Researcher: The target is a CENP-V/GFA domain-containing protein from Hyphomicrobiales: MGELTGKCLCGGVRLRVKGAIIGANHCHCESCRRATSSPVTSFFTVASQDGFLEGEPLRFFASSPGVKRGFCSHCGAPLSYQSDQRPGETDFYVMLLEEPAAITMRQHDHWNERVGWLNVVDDLPKDEG

The starting binder is a nanobody: QVQLVETGGGLVQPGGSLRLSCTASGFDFSFAFLNWVRQAPGKGLEWLSSIGGDGGYITYADSVKGRFTISRDNAKNTLYLQMNSLQPDDTAVYFCARIVYSLALGEKTYWGQGTQVTVSS

Structure prediction before any mutation:
């Protein structure tokens, strides 16, 4: 499988991803909603060794103990998420990809935290936690 | 293997101009963000300029803005720095660099060997 590439809104940070996609989820949790100002956020997950970011405005924010979020300091776009609870894994936002349709979404997570006025209809598993 | 090789340094008089080149191999040059960084004698590293893979998203340090111009030729895998109005305090070793953040290992910088620029009357 080839390499996936993406970028932030301004193009100042580029994403390169190698290796297997080990997860892909729509996250409805409050933290993800606040981090993106959006009712749901779509991630894909790779082993951290397969993820690379490049560009001068790249910055990281420690949003809570053991959590590190990459973002672009020029345009504000969120880029990546890492947690000590999942060592060796990195989540990237699907919509950063040049070809977001290359990711097959697998599930909804934190379905119980979803905003009630958003009606998402698909056959994907909905994990309540 | 990543290689970056700077050329074009030398001795110039104050007010003079010099063009540095950095030839690259071992990676997808057209994707990479590339940087010029210098180190004056007895000083730390000073970032000067960055350029994105398509030649867009160009930034400069205030110290060189208006005098230095970064550019690239992706067909030749070459990064350039045009330096005008050189002064003695521009004397330094100049490096091209690629800075990549690995989500596993952190920041990794690929350096050239550097090229000496000396501005002296």
């Amino acid at each position: 499988m080839g390499e996936l590439t993406g970028k932030c809104l301004c193009g100042g940070v580029r994403l390169r991803v190698k290796g297997a996609i080990i997860g892909a989820n729509h996250c409805h949790c409050e933290s993800c909603r606040r981090a993106t100002s959006s009712p749901v956020t779509s991630f894909f997950t790779v082993a951290s060794q397969d993820g690379f970011l490049e560009g001068e405005p790249l910055r990281f924010f420690a949003s809570s103990p053991g959590v590190k979020r990459g973002f672009c300091s020029h345009c504000g776009a969120p880029l990546s998420y890492q947690s000590d609870q999942r060592p060796g894994e990195t989540d990237f936002y699907v919509m950063l990809l040049e070809e977001p349709a290359a990711i097959t979404m697998r599930q909804h997570d934190h379905w119980n935290e979803r905003v009630g006025w958003l009606n998402v209809v698909d056959d994907l598993p909905k994990d309540e936690g | 293997q990543v290689q970056l090789v700077e050329t074009g340094g030398g001795l110039v008089q104050p007010g003079g101009s010099l063009r540095l080149s950095c030839t690259a191999s071992g990676f997808d040059f057209s994707f990479a963000f590339l940087n010029w960084v210098r180190q004056a004698p007895g000083k730390g590293l000073e970032w000067l300029s960055s350029i994105g893979g398509d030649g867009g998203y160009i930034t400069y340090a205030d110290s060189v803005k208006g005098r230095f111009t970064i550019s690239r030729d992706n067909a030749k895998n070459t990064l350039y720095l045009q330096m005008n109005s050189l002064q003695p305090d521009d004397t330094a070793v100049y490096f091209c660099a690629r800075i990549v953040y690995s989500l596993a290992l952190g920041e990794k910088t690929y350096w050239g060997q550097g090229t000496q620029v000396t501005v002296s009357s």

How does it sit on the target?

Modeller: The structures and outcomes here are computed rather than measured, so real binding may differ. Numbering runs sequentially along each chain, without an antibody scheme.

The binder's CDR3 lies along the target strand spanning G51 to E54. Binder Y101, L103 and A104 make backbone-to-backbone hydrogen bonds with target L53, G51 and S48, respectively. Binder V100 rests against target F52 and E54, and binder R98 forms a salt bridge with that glutamate. In CDR1, F31 covers target T5, R14 and R16, while F33 meets target G12, E54 and G55. From CDR2, Y57 reaches the target's loops.

Researcher: What does Y101F do in CDR3?

Modeller: This mutant ranks far lower than the start. The tyrosine lies against target L58 and F60 and hydrogen-bonds to target K68. Phenylalanine lacks only the hydroxyl, which suggests that this bond matters, but the mutant cannot be placed reliably enough to read its contacts.

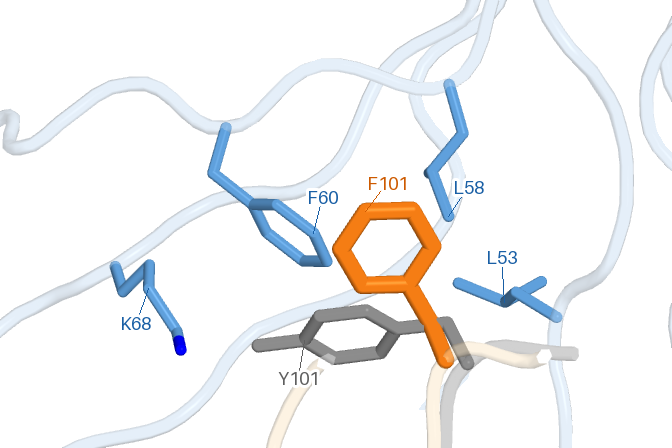
Y101F beside target L53, L58, F60 and K68, with the old side chain in gray, the new one in orange and target residues in blue. Here and below, any dashes link polar atoms that lie close in one sampled model; a bond that most other predictions lack is treated as absent in the text.

Researcher: And S102N, next door?

Modeller: The predicted effect is positive, and this becomes the parent sequence, on which further replacements are made. Serine contacts only target F52. The longer asparagine keeps that contact, leans on target Q49 and hydrogen-bonds to its backbone, which plausibly explains the gain.

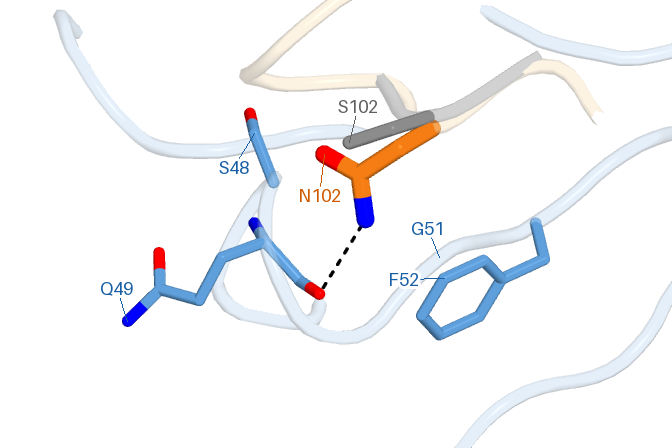
S102N with target S48, Q49, G51 and F52.

Researcher: How does A104E fare, further along CDR3?

Modeller: It ranks about level with the parent sequence, so alanine stays. Both residues contact target S48 and Q49 in a helix and make the same backbone bond to S48. The added charge finds no new partner, and binder F33 loses touch with target G12 at little apparent cost.

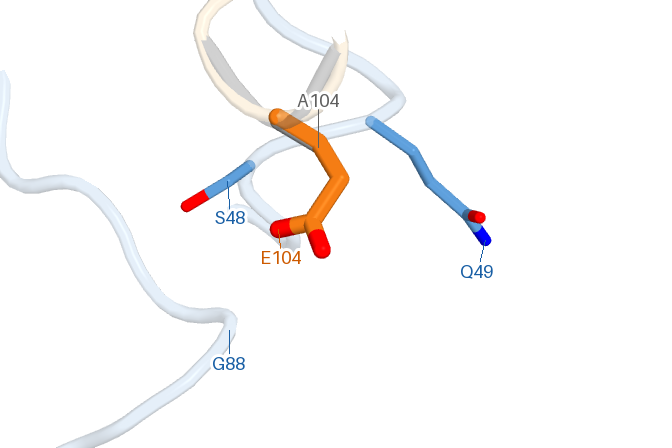
A104E with target S48, Q49 and G88.

Researcher: What about Y57V in CDR2?

Modeller: The predicted effect is roughly neutral, and tyrosine is retained. In this parent sequence, it lies against target C10, G12, P57 and H74 and hydrogen-bonds to target E56. Valine gives up C10 and the bond, and binder F33 again loses target G12. A smaller nonpolar group that still covers target G12, P57 and H74 seems sufficient.

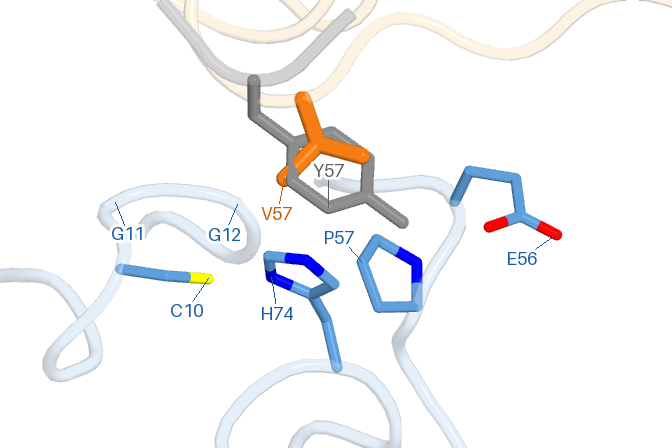
Y57V among target C10, G11, G12, E56, P57 and H74.

Researcher: What happens with A32N in CDR1?

Modeller: It underperforms in silico and is dropped. Alanine only grazes target E54, whereas asparagine presses against it and adds a hydrogen bond. Those contacts do not explain the decline, though the amide might cost more to strip of water than its bond repays.

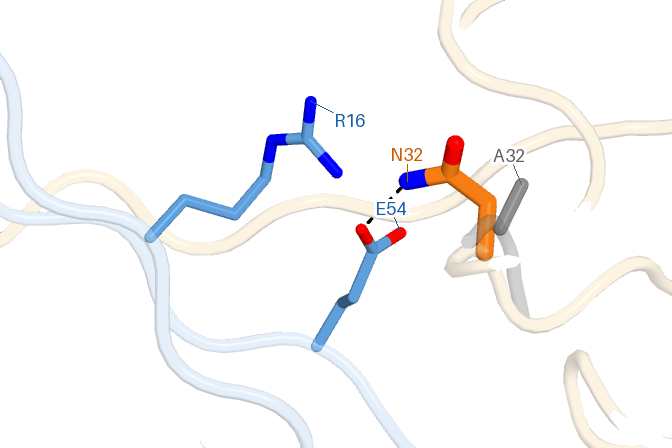
A32N near target R16 and E54.

Researcher: Back in CDR3, what does L103H do?

Modeller: It is predicted to impair binding severely, so leucine remains. Leucine nests among target S48, G51, F52, L53, F60, Q82, T90 and F92, with its backbone bonded to G51 and Q82. Histidine keeps only the contacts with Q82 and T90, and binder A104 loses its backbone bond to target S48.

Binder N102 gains bonds to the backbone of target S48 and G51, and binder Y101 settles against target L53, without making up the difference. The polar ring probably fits this largely hydrophobic pocket poorly and shifts the loop.

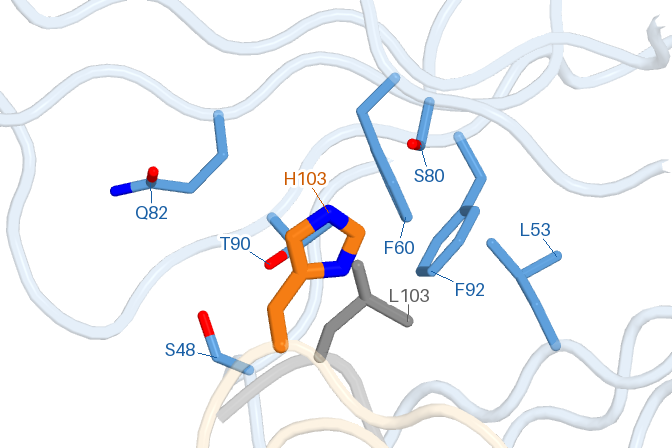
L103H among target S48, L53, F60, S80, Q82, T90 and F92.

Researcher: And R98T, at the base of that loop?

Modeller: The predicted effect is strongly negative, and arginine is kept. Although it sits near the positive charge of target R16, it forms a salt bridge with target E54. Short, neutral threonine cannot supply that pairing. This is a likely cause, but the mutant has no dependable modelled placement to confirm it.

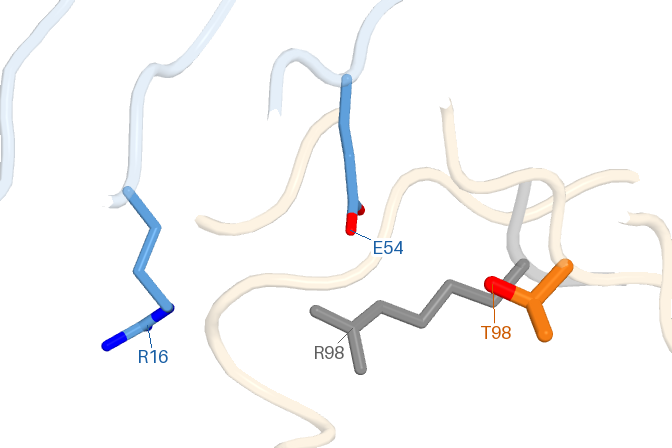
R98T with target R16 and E54.

Researcher: How does G52A in CDR2 compare?

Modeller: It ranks higher and is carried forward. Glycine has no consistent contact with the target, and alanine just brushes target G11. So light a touch hardly explains the gain; alanine may also steady CDR2 by restricting its backbone.

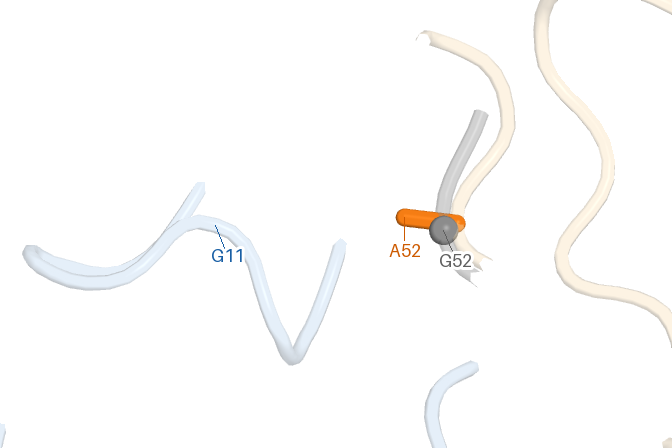
G52A near target G11.

Researcher: What if N102S now restores the original serine in CDR3?

Modeller: The reversal ranks lower, so asparagine stays. Serine still meets target F52 but loses both the contact with target Q49 and the bond to its backbone. Elsewhere, binder Y57 picks up target G11 and binder F31 leaves target E54. Asparagine is thus favored in two backgrounds, supporting the idea that its reach to Q49 helps.

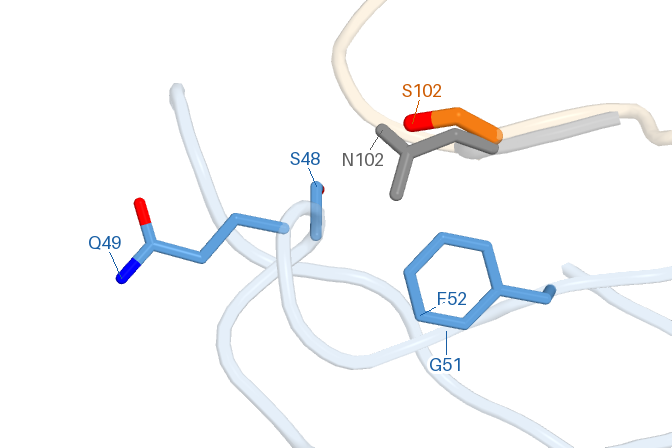
N102S with target S48, Q49, G51 and F52.

Researcher: What is the effect of F31L in CDR1?

Modeller: This mutant outperforms the parent sequence in silico and takes its place. Phenylalanine lies across target T5, R14, R16 and E54, while leucine only skims target E3 and R16. Meanwhile, binder F33 trades target E56 for R14, and binder Y57 gains contact with target G11 and a hydrogen bond to target H74. Removing the bulky ring may let these other residues settle more favorably.

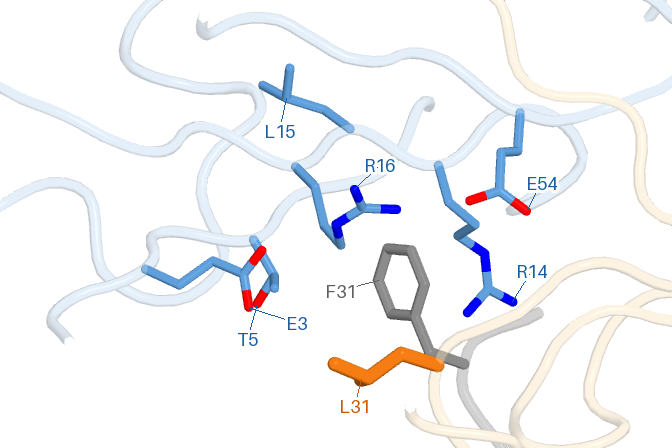
F31L with target E3, T5, R14, L15, R16 and E54.

Researcher: How does A104E behave in this background?

Modeller: Its rank is essentially unchanged, and the replacement is not adopted. The backbone bond to target S48 and the contacts with target S48 and Q49 persist. This position appears to work mainly through its main chain, which alanine and glutamate share.

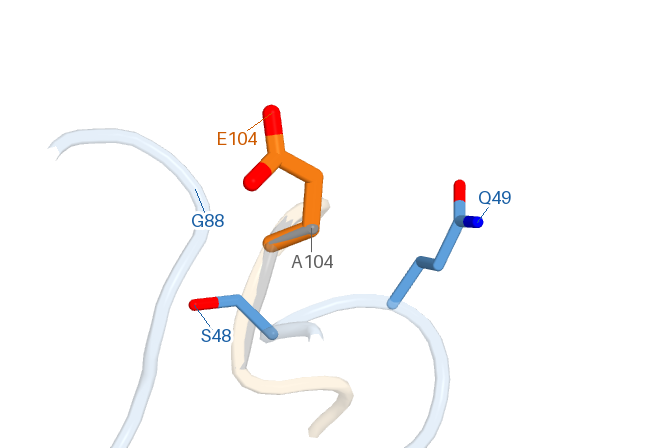
A104E beside target S48, Q49 and G88.

Researcher: What about Y57T in CDR2?

Modeller: It ranks far lower, leaving the parent sequence as it is. Tyrosine now covers target C10, G11, G12 and H74 and hydrogen-bonds to H74. Of these, threonine keeps only G11, while adding bonds to that residue's backbone and to target R14. Similarly sized valine is tolerated, albeit in an earlier background, so the trouble may be polarity and lost coverage more than size.

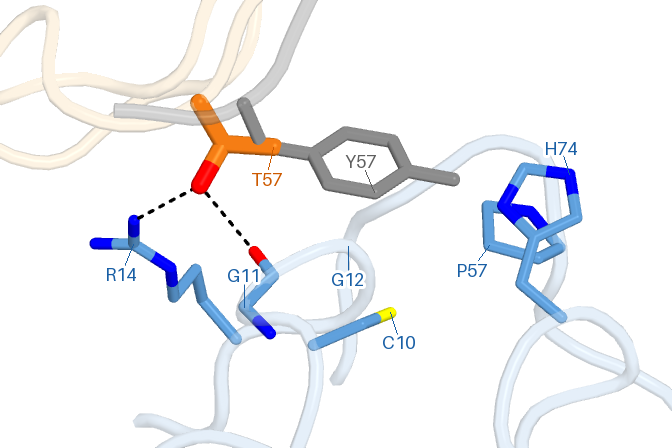
Y57T among target C10, G11, G12, R14, P57 and H74.

Researcher: And S50K, at the start of CDR2?

Modeller: The replacement is predicted to impair binding greatly and is discarded. Serine makes only glancing contact with target E56. Lysine could in principle pair with that acid, but the prediction yields no trustworthy arrangement of the complex. Perhaps there is too little room for a long, charged side chain.

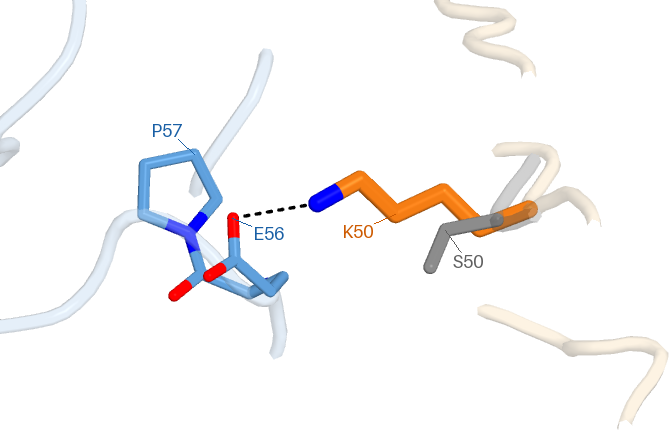
S50K near target E56 and P57.

Researcher: What does Y57E do in the same loop?

Modeller: It underperforms by a wide margin in silico, so tyrosine stays. Glutamate touches only target G11, giving up target C10, G12 and H74 along with the bond to H74. Both threonine and glutamate lose G12 and H74, which valine retains, suggesting that this patch prefers nonpolar cover.

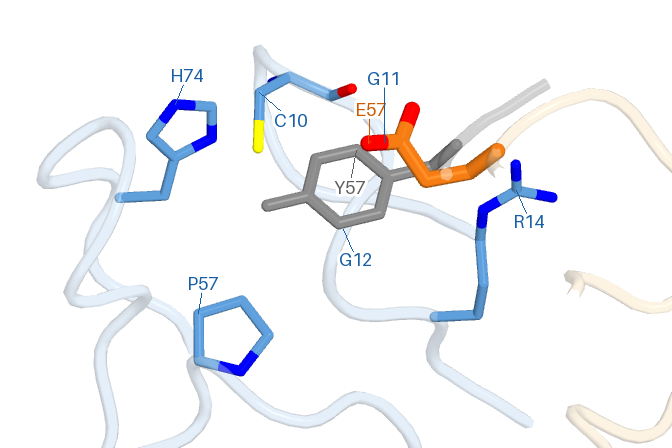
Y57E among target C10, G11, G12, R14, P57 and H74.

Researcher: How does F33V in CDR1 turn out?

Modeller: It is predicted to improve binding and joins the parent sequence. Valine preserves the contacts with target R14, E54 and G55, and the bond from its own backbone to E54. It loses target G12, and binder Y57 loses its bond to target H74. The contacts leave the gain unexplained, though a compact side chain may fit with less strain.

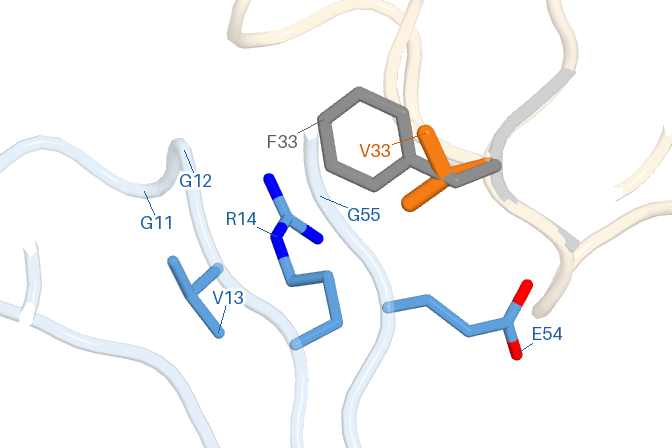
F33V with target G11, G12, V13, R14, E54 and G55.

Researcher: What happens with D54L in CDR2?

Modeller: The predicted effect is negative, so aspartate is retained. It forms a salt bridge with target R14, which leucine scarcely reaches. Binder L31 also loses the contacts it has with target T5 and R16 in this parent sequence. The charge pair probably helps hold this edge of the interface together.

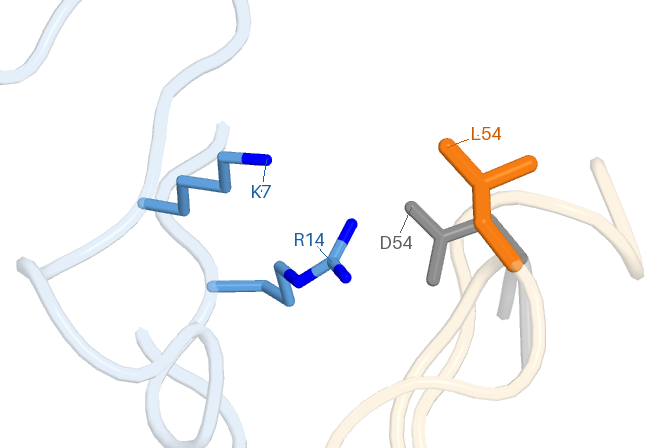
D54L near target K7 and R14.

Researcher: Which design comes out best overall?

Modeller: The one carrying F31L, F33V, G52A and S102N, which ranks far higher than the start and has a confidently predicted interface: QVQLVETGGGLVQPGGSLRLSCTASGFDFSLAVLNWVRQAPGKGLEWLSSIAGDGGYITYADSVKGRFTISRDNAKNTLYLQMNSLQPDDTAVYFCARIVYNLALGEKTYWGQGTQVTVSS

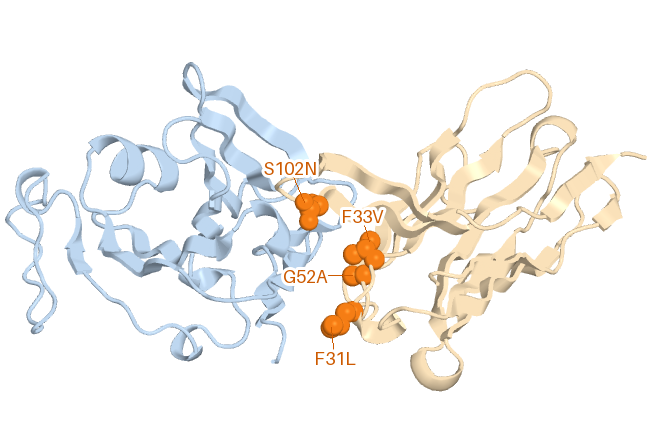
The whole final complex, with the target in pale blue, the binder in pale orange and side chains that differ from the start as orange spheres.

Researcher: So what does this target want from a binder?

Modeller: The predictions favor a CDR3 whose backbone pairs with target S48, G51 and L53. Its key side chains appear to be leucine at 103 in the hydrophobic pocket, tyrosine at 101 with its hydroxyl toward target K68, and arginine at 98 opposite target E54. Asparagine is preferred to serine at binder 102, while 104 accepts alanine or glutamate.

In the other binder loops, they favor aspartate at 54 facing target R14, a nonpolar surface at 57 over target G12 and H74, and alanine at 52. Leucine at 31 and valine at 33 are preferred to phenylalanine, even though each gives up contacts.

They argue against removing the charges at binder 54 and 98 or the hydroxyl at 101, and against histidine at 103, threonine or glutamate at 57, lysine at 50 and asparagine at 32. Above all, new hydrogen bonds are not expected to compensate for lost nonpolar packing at binder 57 or 103.